# Side-chain changes in a minibinder against ComK

The target was the competence protein ComK from Priestia.

Target sequence: MTNDEKYQIGLTTKALIPVNDPVHRTKVLDEAGEYMLSKTCKQLLEEACIRELSTFKGSIAAVRKMFPYKQLTPLVINRSQAIIAFPTSSPNDYGCAWIFASHVHTSHTLATVDPTSMLIHFKDGTFIPVKLSYYSLEKSWPERLLFVITV

Starting binder: SKREELIELANEYLDRQERRIGNIPSNKRKLEALRRKAMKALEESPDPVRAFAKMLIDQVRLALQSPSLPLPDSDDFFAAWHRADEIAAEQ

The two are predicted to dock like this:
Amino acid sequence: MTNDEKYQIGLTTKALIPVNDPVHRTKVLDEAGEYMLSKTCKQLLEEACIRELSTFKGSIAAVRKMFPYKQLTPLVINRSQAIIAFPTSSPNDYGCAWIFASHVHTSHTLATVDPTSMLIHFKDGTFIPVKLSYYSLEKSWPERLLFVITV
Amino acid sequence: SKREELIELANEYLDRQERRIGNIPSNKRKLEALRRKAMKALEESPDPVRAFAKMLIDQVRLALQSPSLPLPDSDDFFAAWHRADEIAAEQ
């Protein structure tokens, strides 16, 4: 049951999906497969930040100092490897998912089915719907961050 | 009719998904519940193409929330989506 509790966010992490389950709190989508973890998305992210000698709050604050994010601020975990996650809603919401920007190939609106959602297509051919409008995705997408990090 | 074609397509798609999930009873129950809701929507909706697309999205959402239910195959998913678009464009 807990073999995947050793999972750590890294280069192959695509998404963290909150799960409403008595035992598991997060489904991790990774290039290697899917993992079900008892840790929350925020716990996994905090641990990842600590491994990079930072904190969740500190990374968010730094991004807000450099870029005009008001809400849905991307989290920079590792600059040199471009491990950057953006949230689909407030980090305190039960339904907040985290998408790792470097793995995203494209996105498509689901407006005709659900105007509050988009389909995120990853570079490895997998995909998920997320509760995030096109406008919100455009605002949270870390294009400027990715430019700064990869320069 | 377009509605009848979409109902047939949905059943074909969901049959493929059922073959992929194996014999785990909770997964079978979840997919059966999805099928029932999807068929009702396809039969009753004024926009059966939209109801079909919603079924596809709802299956992915179900898999994301389920510990053991696999995500749908990408090729199956988009083939069904594109076929539904072709049906919508028919005269």

All structures and binding effects described here were computed, not measured.

## 1. R61E

Binder R61, in helix 3, formed a salt bridge with target D114 and a hydrogen bond with S117, close to the like-charged K131. Introduced into the binder, R61E compromised predicted affinity. No reliable binding mode emerged. Trading the salt bridge for possible repulsion from D114 may have been costly in this background.

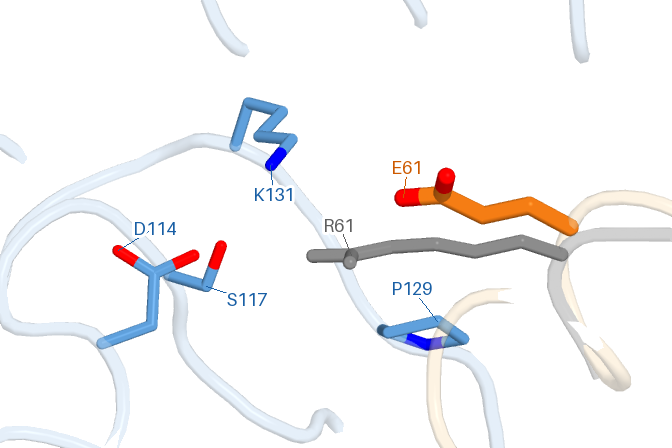
R61E beside target D114, S117 and K131, with the old side chain gray, the new one orange and target residues blue. Dashes in these pictures mark polar contacts in a single prediction; the text counts only contacts that most of the models share.

## 2. K54R

Binder K54, also in helix 3, rested against target V113. K54R was a predicted regression from the working design. Its placement was uncertain, and because the charge was preserved, the bulkier guanidinium tip may have been responsible.

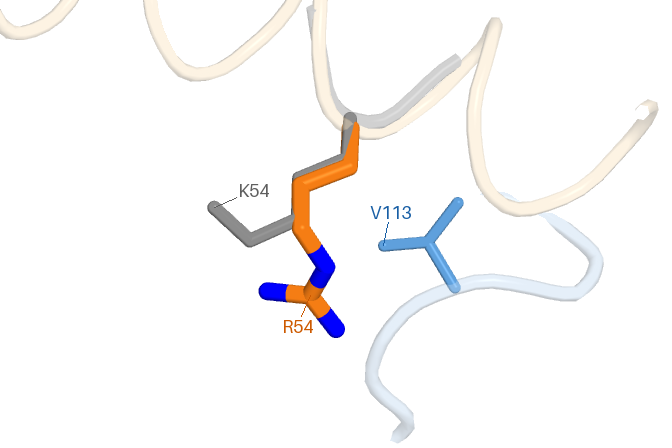
K54R beside target V113.

## 3. R61E and S74A

The charge reversal opposite target D114 was paired with a change at binder S74, in helix 4, which hydrogen-bonded to the target's G125 backbone and touched F127. With both changes, modelled affinity fell. Docking was unresolved, and R61E alone could have accounted for the decline.

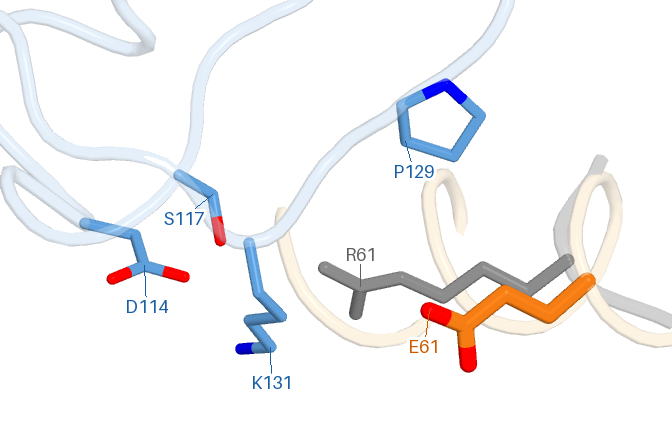
R61E beside target D114, S117 and K131.

## 4. R50K and L64F

In helix 3, binder R50 touched target T112 and hydrogen-bonded to its backbone, while L64 nestled among target I17, L29 and I128. This variant was expected to bind more weakly than the working design. No dependable complex resulted. Lysine's shorter reach or phenylalanine's bulk could have been the cause.

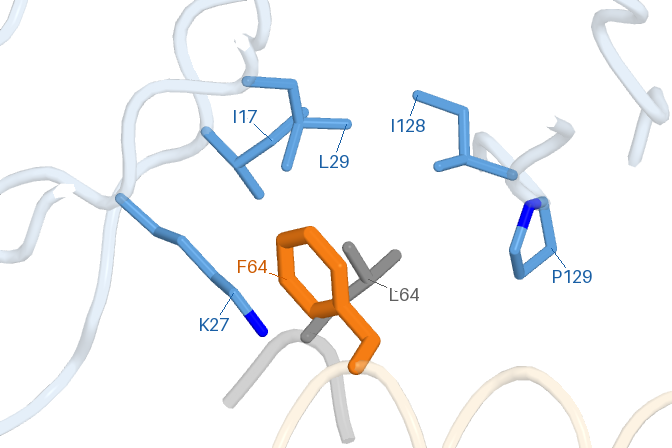
L64F among target I17, L29 and I128.

## 5. L71S and S74P

Binder L71, in the loop before helix 4, lay against target E34, and S74 contacted target G125 and F127. The pair's predicted effect on binding was negative, and the interface was poorly defined. Serine offered less packing surface, while proline removed a hydroxyl and constrained the backbone; either might have mattered.

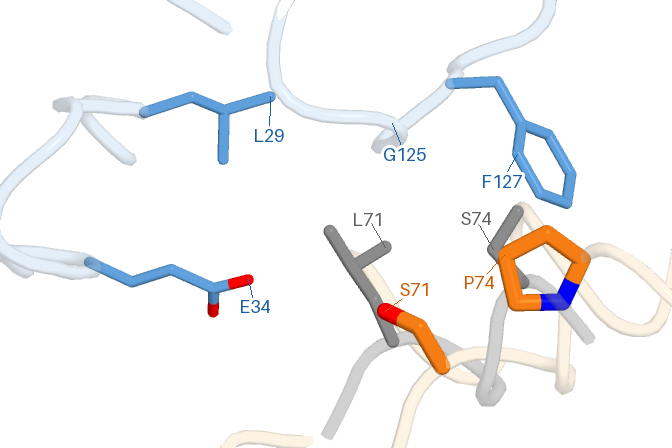
L71S and S74P near target E34, G125 and F127.

## 6. K54E and L71M

Binder K54 and L71 touched target V113 and E34, respectively. Together, K54E and L71M lowered computed affinity and left the binder's position in doubt. The shorter, acidic glutamate may have covered V113 less well, although methionine's contribution could not be separated.

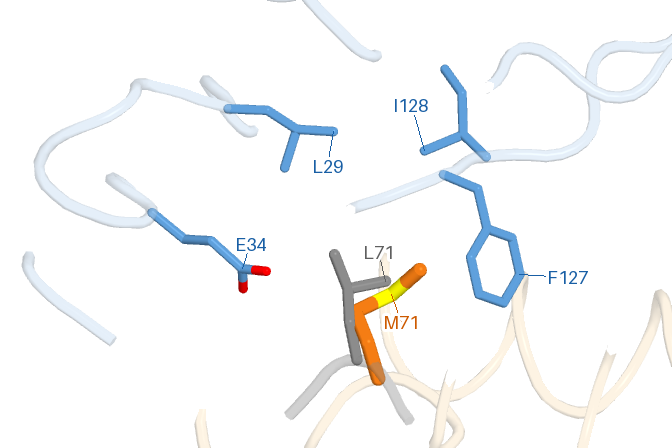
L71M near target L29, E34 and I128.

## 7. L64E and L71T

Binder L64 occupied the target's I17, L29 and I128 patch, with L71 against target E34. The variant was predicted to fall behind the working design. It lacked a trustworthy pose. Burying a carboxylate among hydrophobic residues was a plausible penalty, though L71T may have contributed.

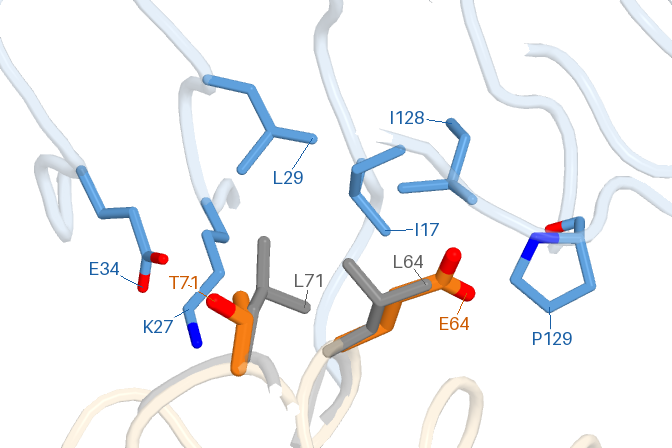
L64E and L71T, overlaid on the earlier design's pose, near target I17, L29, E34 and I128.

## 8. V60A and S74A

Binder V60, in helix 3, contacted target F127 and P129, while S74 met target G125 and F127. With both alanines, predicted affinity rose, and this variant became the working design.

Binder A60 retained only P129, and A74 only F127. Binder I57 shifted from target P129 to V113, R61 reached P129, and L64 gained a backbone hydrogen bond to target K27. Binder R50 lost its packing against target T112, and Q65 its bond to the P18 backbone. Smaller side chains may have let the binder settle differently, but neither change was tested alone.

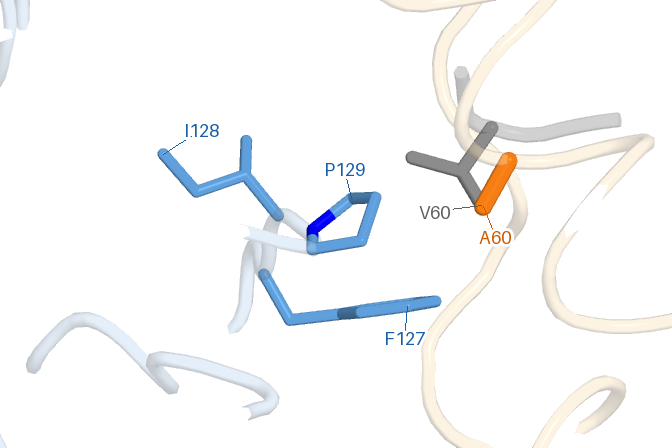
V60A beside target F127, I128 and P129.

## 9. L64F and P72A

Binder L64 now met target I17, I128 and P129 and bonded to K27 through its backbone, while loop residue P72 touched target F127. Binding was expected to be far weaker than the working design's. No credible arrangement was found. The aromatic ring may have crowded the patch, or losing proline may have loosened the loop.

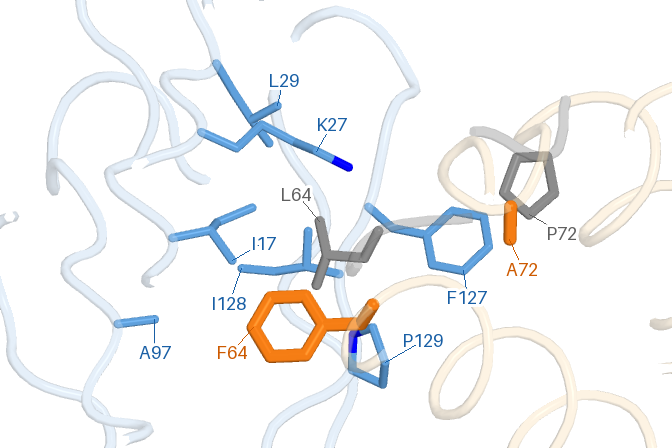
L64F and P72A near target I17, F127, I128 and P129.

## 10. R61W and A74E

Binder R61 engaged target D114, S117 and P129 near K131, and A74 touched target F127. The modelled effect of R61W with A74E was roughly neutral, and neither was kept. Binder W61 lay along target P129, V130 and K131, E74 still touched F127, and I57 lost target V113. Nonpolar packing may have offset the missing polar bonds, suggesting that the salt bridge was replaceable.

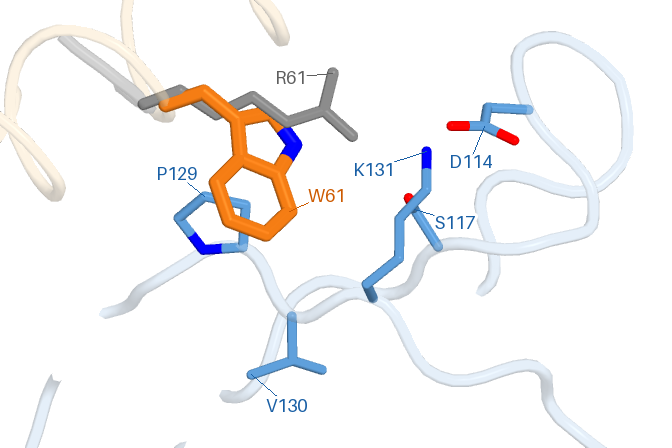
R61W near target D114, S117, P129, V130 and K131.

## 11. L64I and P67L

Binder L64 sat against target I17, I128 and P129, and loop residue P67 against target M36. Introducing L64I and P67L severely reduced predicted affinity, with no well-supported pose. Both residues stayed hydrophobic, so isoleucine's different branching or the loss of proline's rigidity was a likelier explanation than polarity.

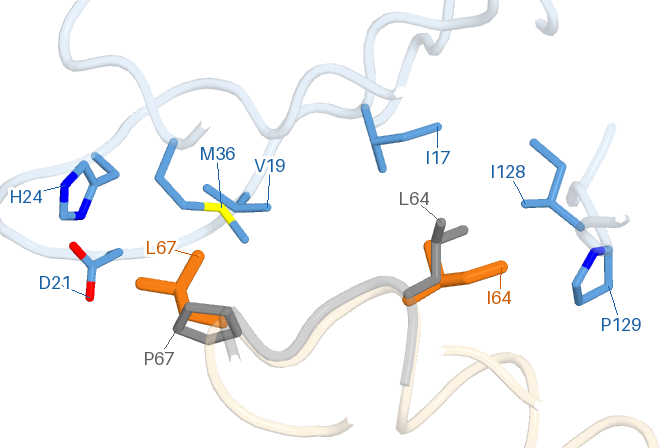
L64I and P67L near target I17, M36, I128 and P129.

## 12. Q65D

Binder Q65, at the end of helix 3, only grazed target P18 and V19. Q65D was a computed step down from the working design. The aspartate brushed target V19 and K27, and binder R50 lost its hydrogen bond to the target's T112 backbone. That distant loss hinted at a shift of the helix, but the local contacts explained little.

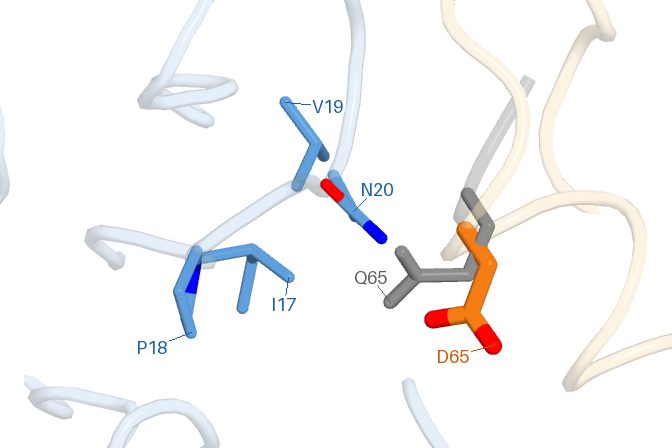
Q65D near target P18, V19 and N20.

## 13. A74I and F77L

Binder A74 and F77, both in helix 4, contacted target F127. With A74I and F77L, predicted affinity dropped steeply, and the docking became unreliable. A β-branched residue may have fitted poorly at 74, or leucine may have failed to replace the aromatic contact at 77.

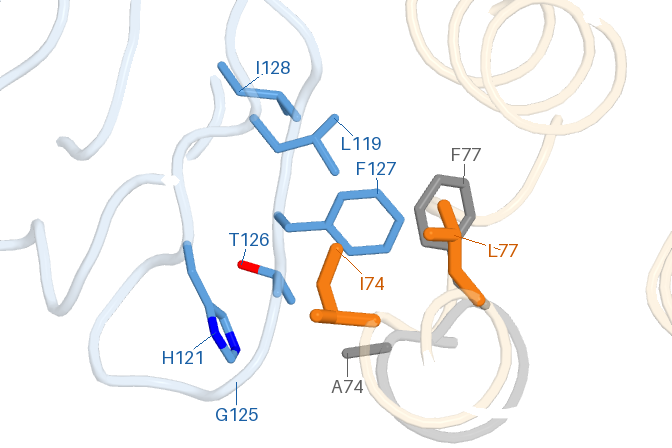
A74I and F77L, overlaid on the earlier design's pose, near target L119, H121 and F127.

## 14. P67D and P72R

Binder prolines P67 and P72 touched target M36 and F127, respectively. This variant was expected to bind much more weakly than the working design. Its orientation could not be established. Charged, more flexible residues probably suited these nonpolar contacts poorly, although the two effects were not separated.

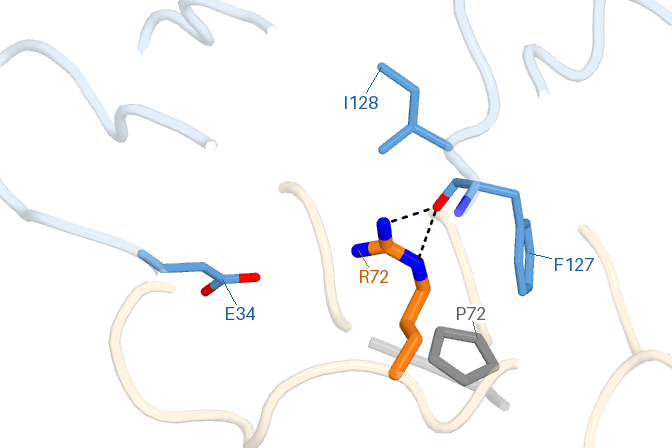
P72R near target E34, F127 and I128.

## 15. L71R

In the working design, binder L71 leaned on target L29 and I128. The predicted effect of L71R was positive, and it was carried forward. Arginine kept the L29 contact, formed a salt bridge with target E34 and hydrogen-bonded to the F127 backbone. Its aliphatic stem and charged tip apparently suited this mixed surface, outweighing the nearby positive charge of target K14.

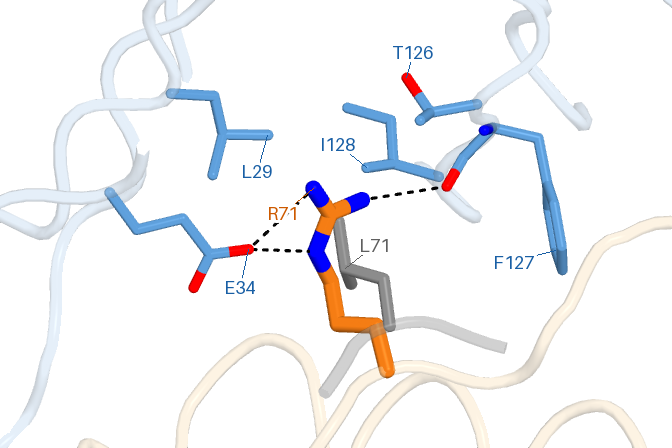
L71R among target L29, E34, F127 and I128.

## 16. L31F and S66N

Binder L31, in helix 2, had no persistent target contact, while loop residue S66 bonded to target K27 through its backbone. The two changes sharply reduced modelled affinity and yielded no convincing complex. The contacts did not explain this; disturbed binder packing or loop geometry was possible.

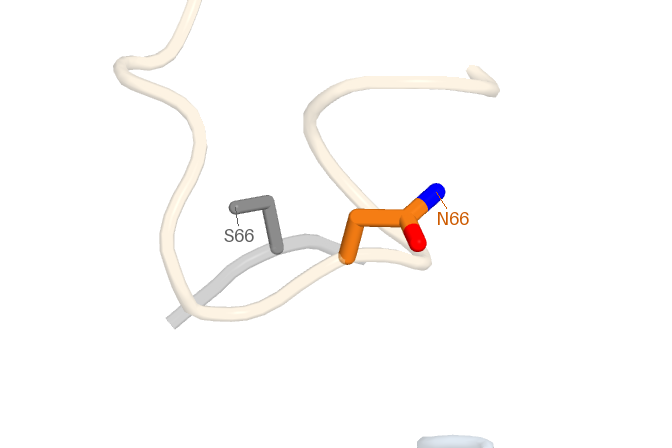
S66N, with no target residue close enough to be drawn.

## 17. A53L and R61E

In helix 3, binder A53 touched target V113, and R61 bonded to target D114 and S117. The pair was a predicted improvement on the working design and was retained. Binder L53 lay against V113, while E61 touched target P129 without either polar bond. Leucine may have covered V113 more fully. However, R61E had lowered predicted affinity in the starting binder, and the background had since changed, so neither change could be credited alone.

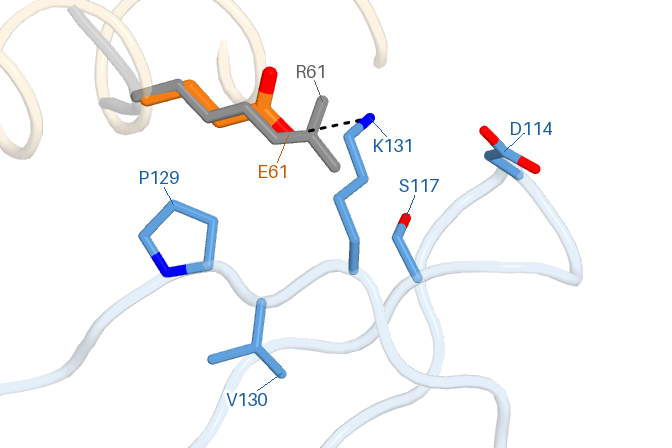
R61E near target D114, S117, P129 and K131.

## Final design and target preferences

The best design carried A53L, V60A, R61E, L71R and S74A. It was predicted to bind far better than the starting binder, with a confidently modelled interface.

Final binder: SKREELIELANEYLDRQERRIGNIPSNKRKLEALRRKAMKALEESPDPVRAFLKMLIDQAELALQSPSLPRPDADDFFAAWHRADEIAAEQ

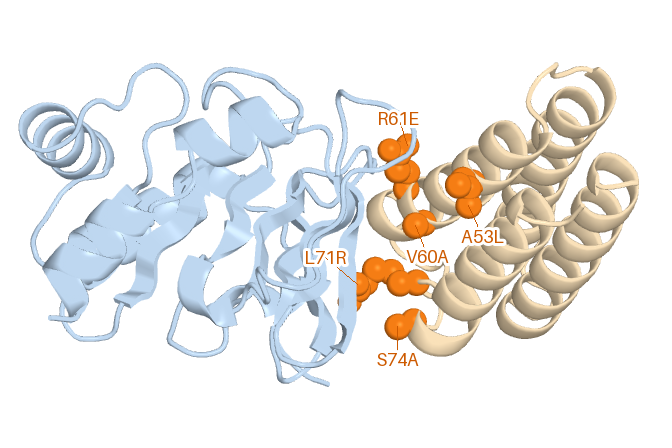
The final complex, with the target pale blue, the binder pale orange and side chains differing from the start as orange spheres.

The predictions favored nonpolar coverage of the target's strands. Binder L64 covered target I17, I128 and P129, while P72, A74, F77 and F78 surrounded target F127, with F78 also reaching L119 and H121. Alanines at binder 60 and 74 were favored as a pair. Binder R50, L53 and K54 gathered around target V113, and P67 covered target M36.

The clearest polar preference was arginine at binder 71, reaching target E34 and the F127 backbone. The backbones of binder A63, L64 and S66 also held target K27. Position 61 depended on context, accommodating arginine, tryptophan or glutamate in different settings.

The predictions argued against K54R and Q65D individually. Every variant replacing binder L64, P67, P72 or F77 also fared worse, although each carried a second change, so preserving those residues was favored without any one being shown to be essential.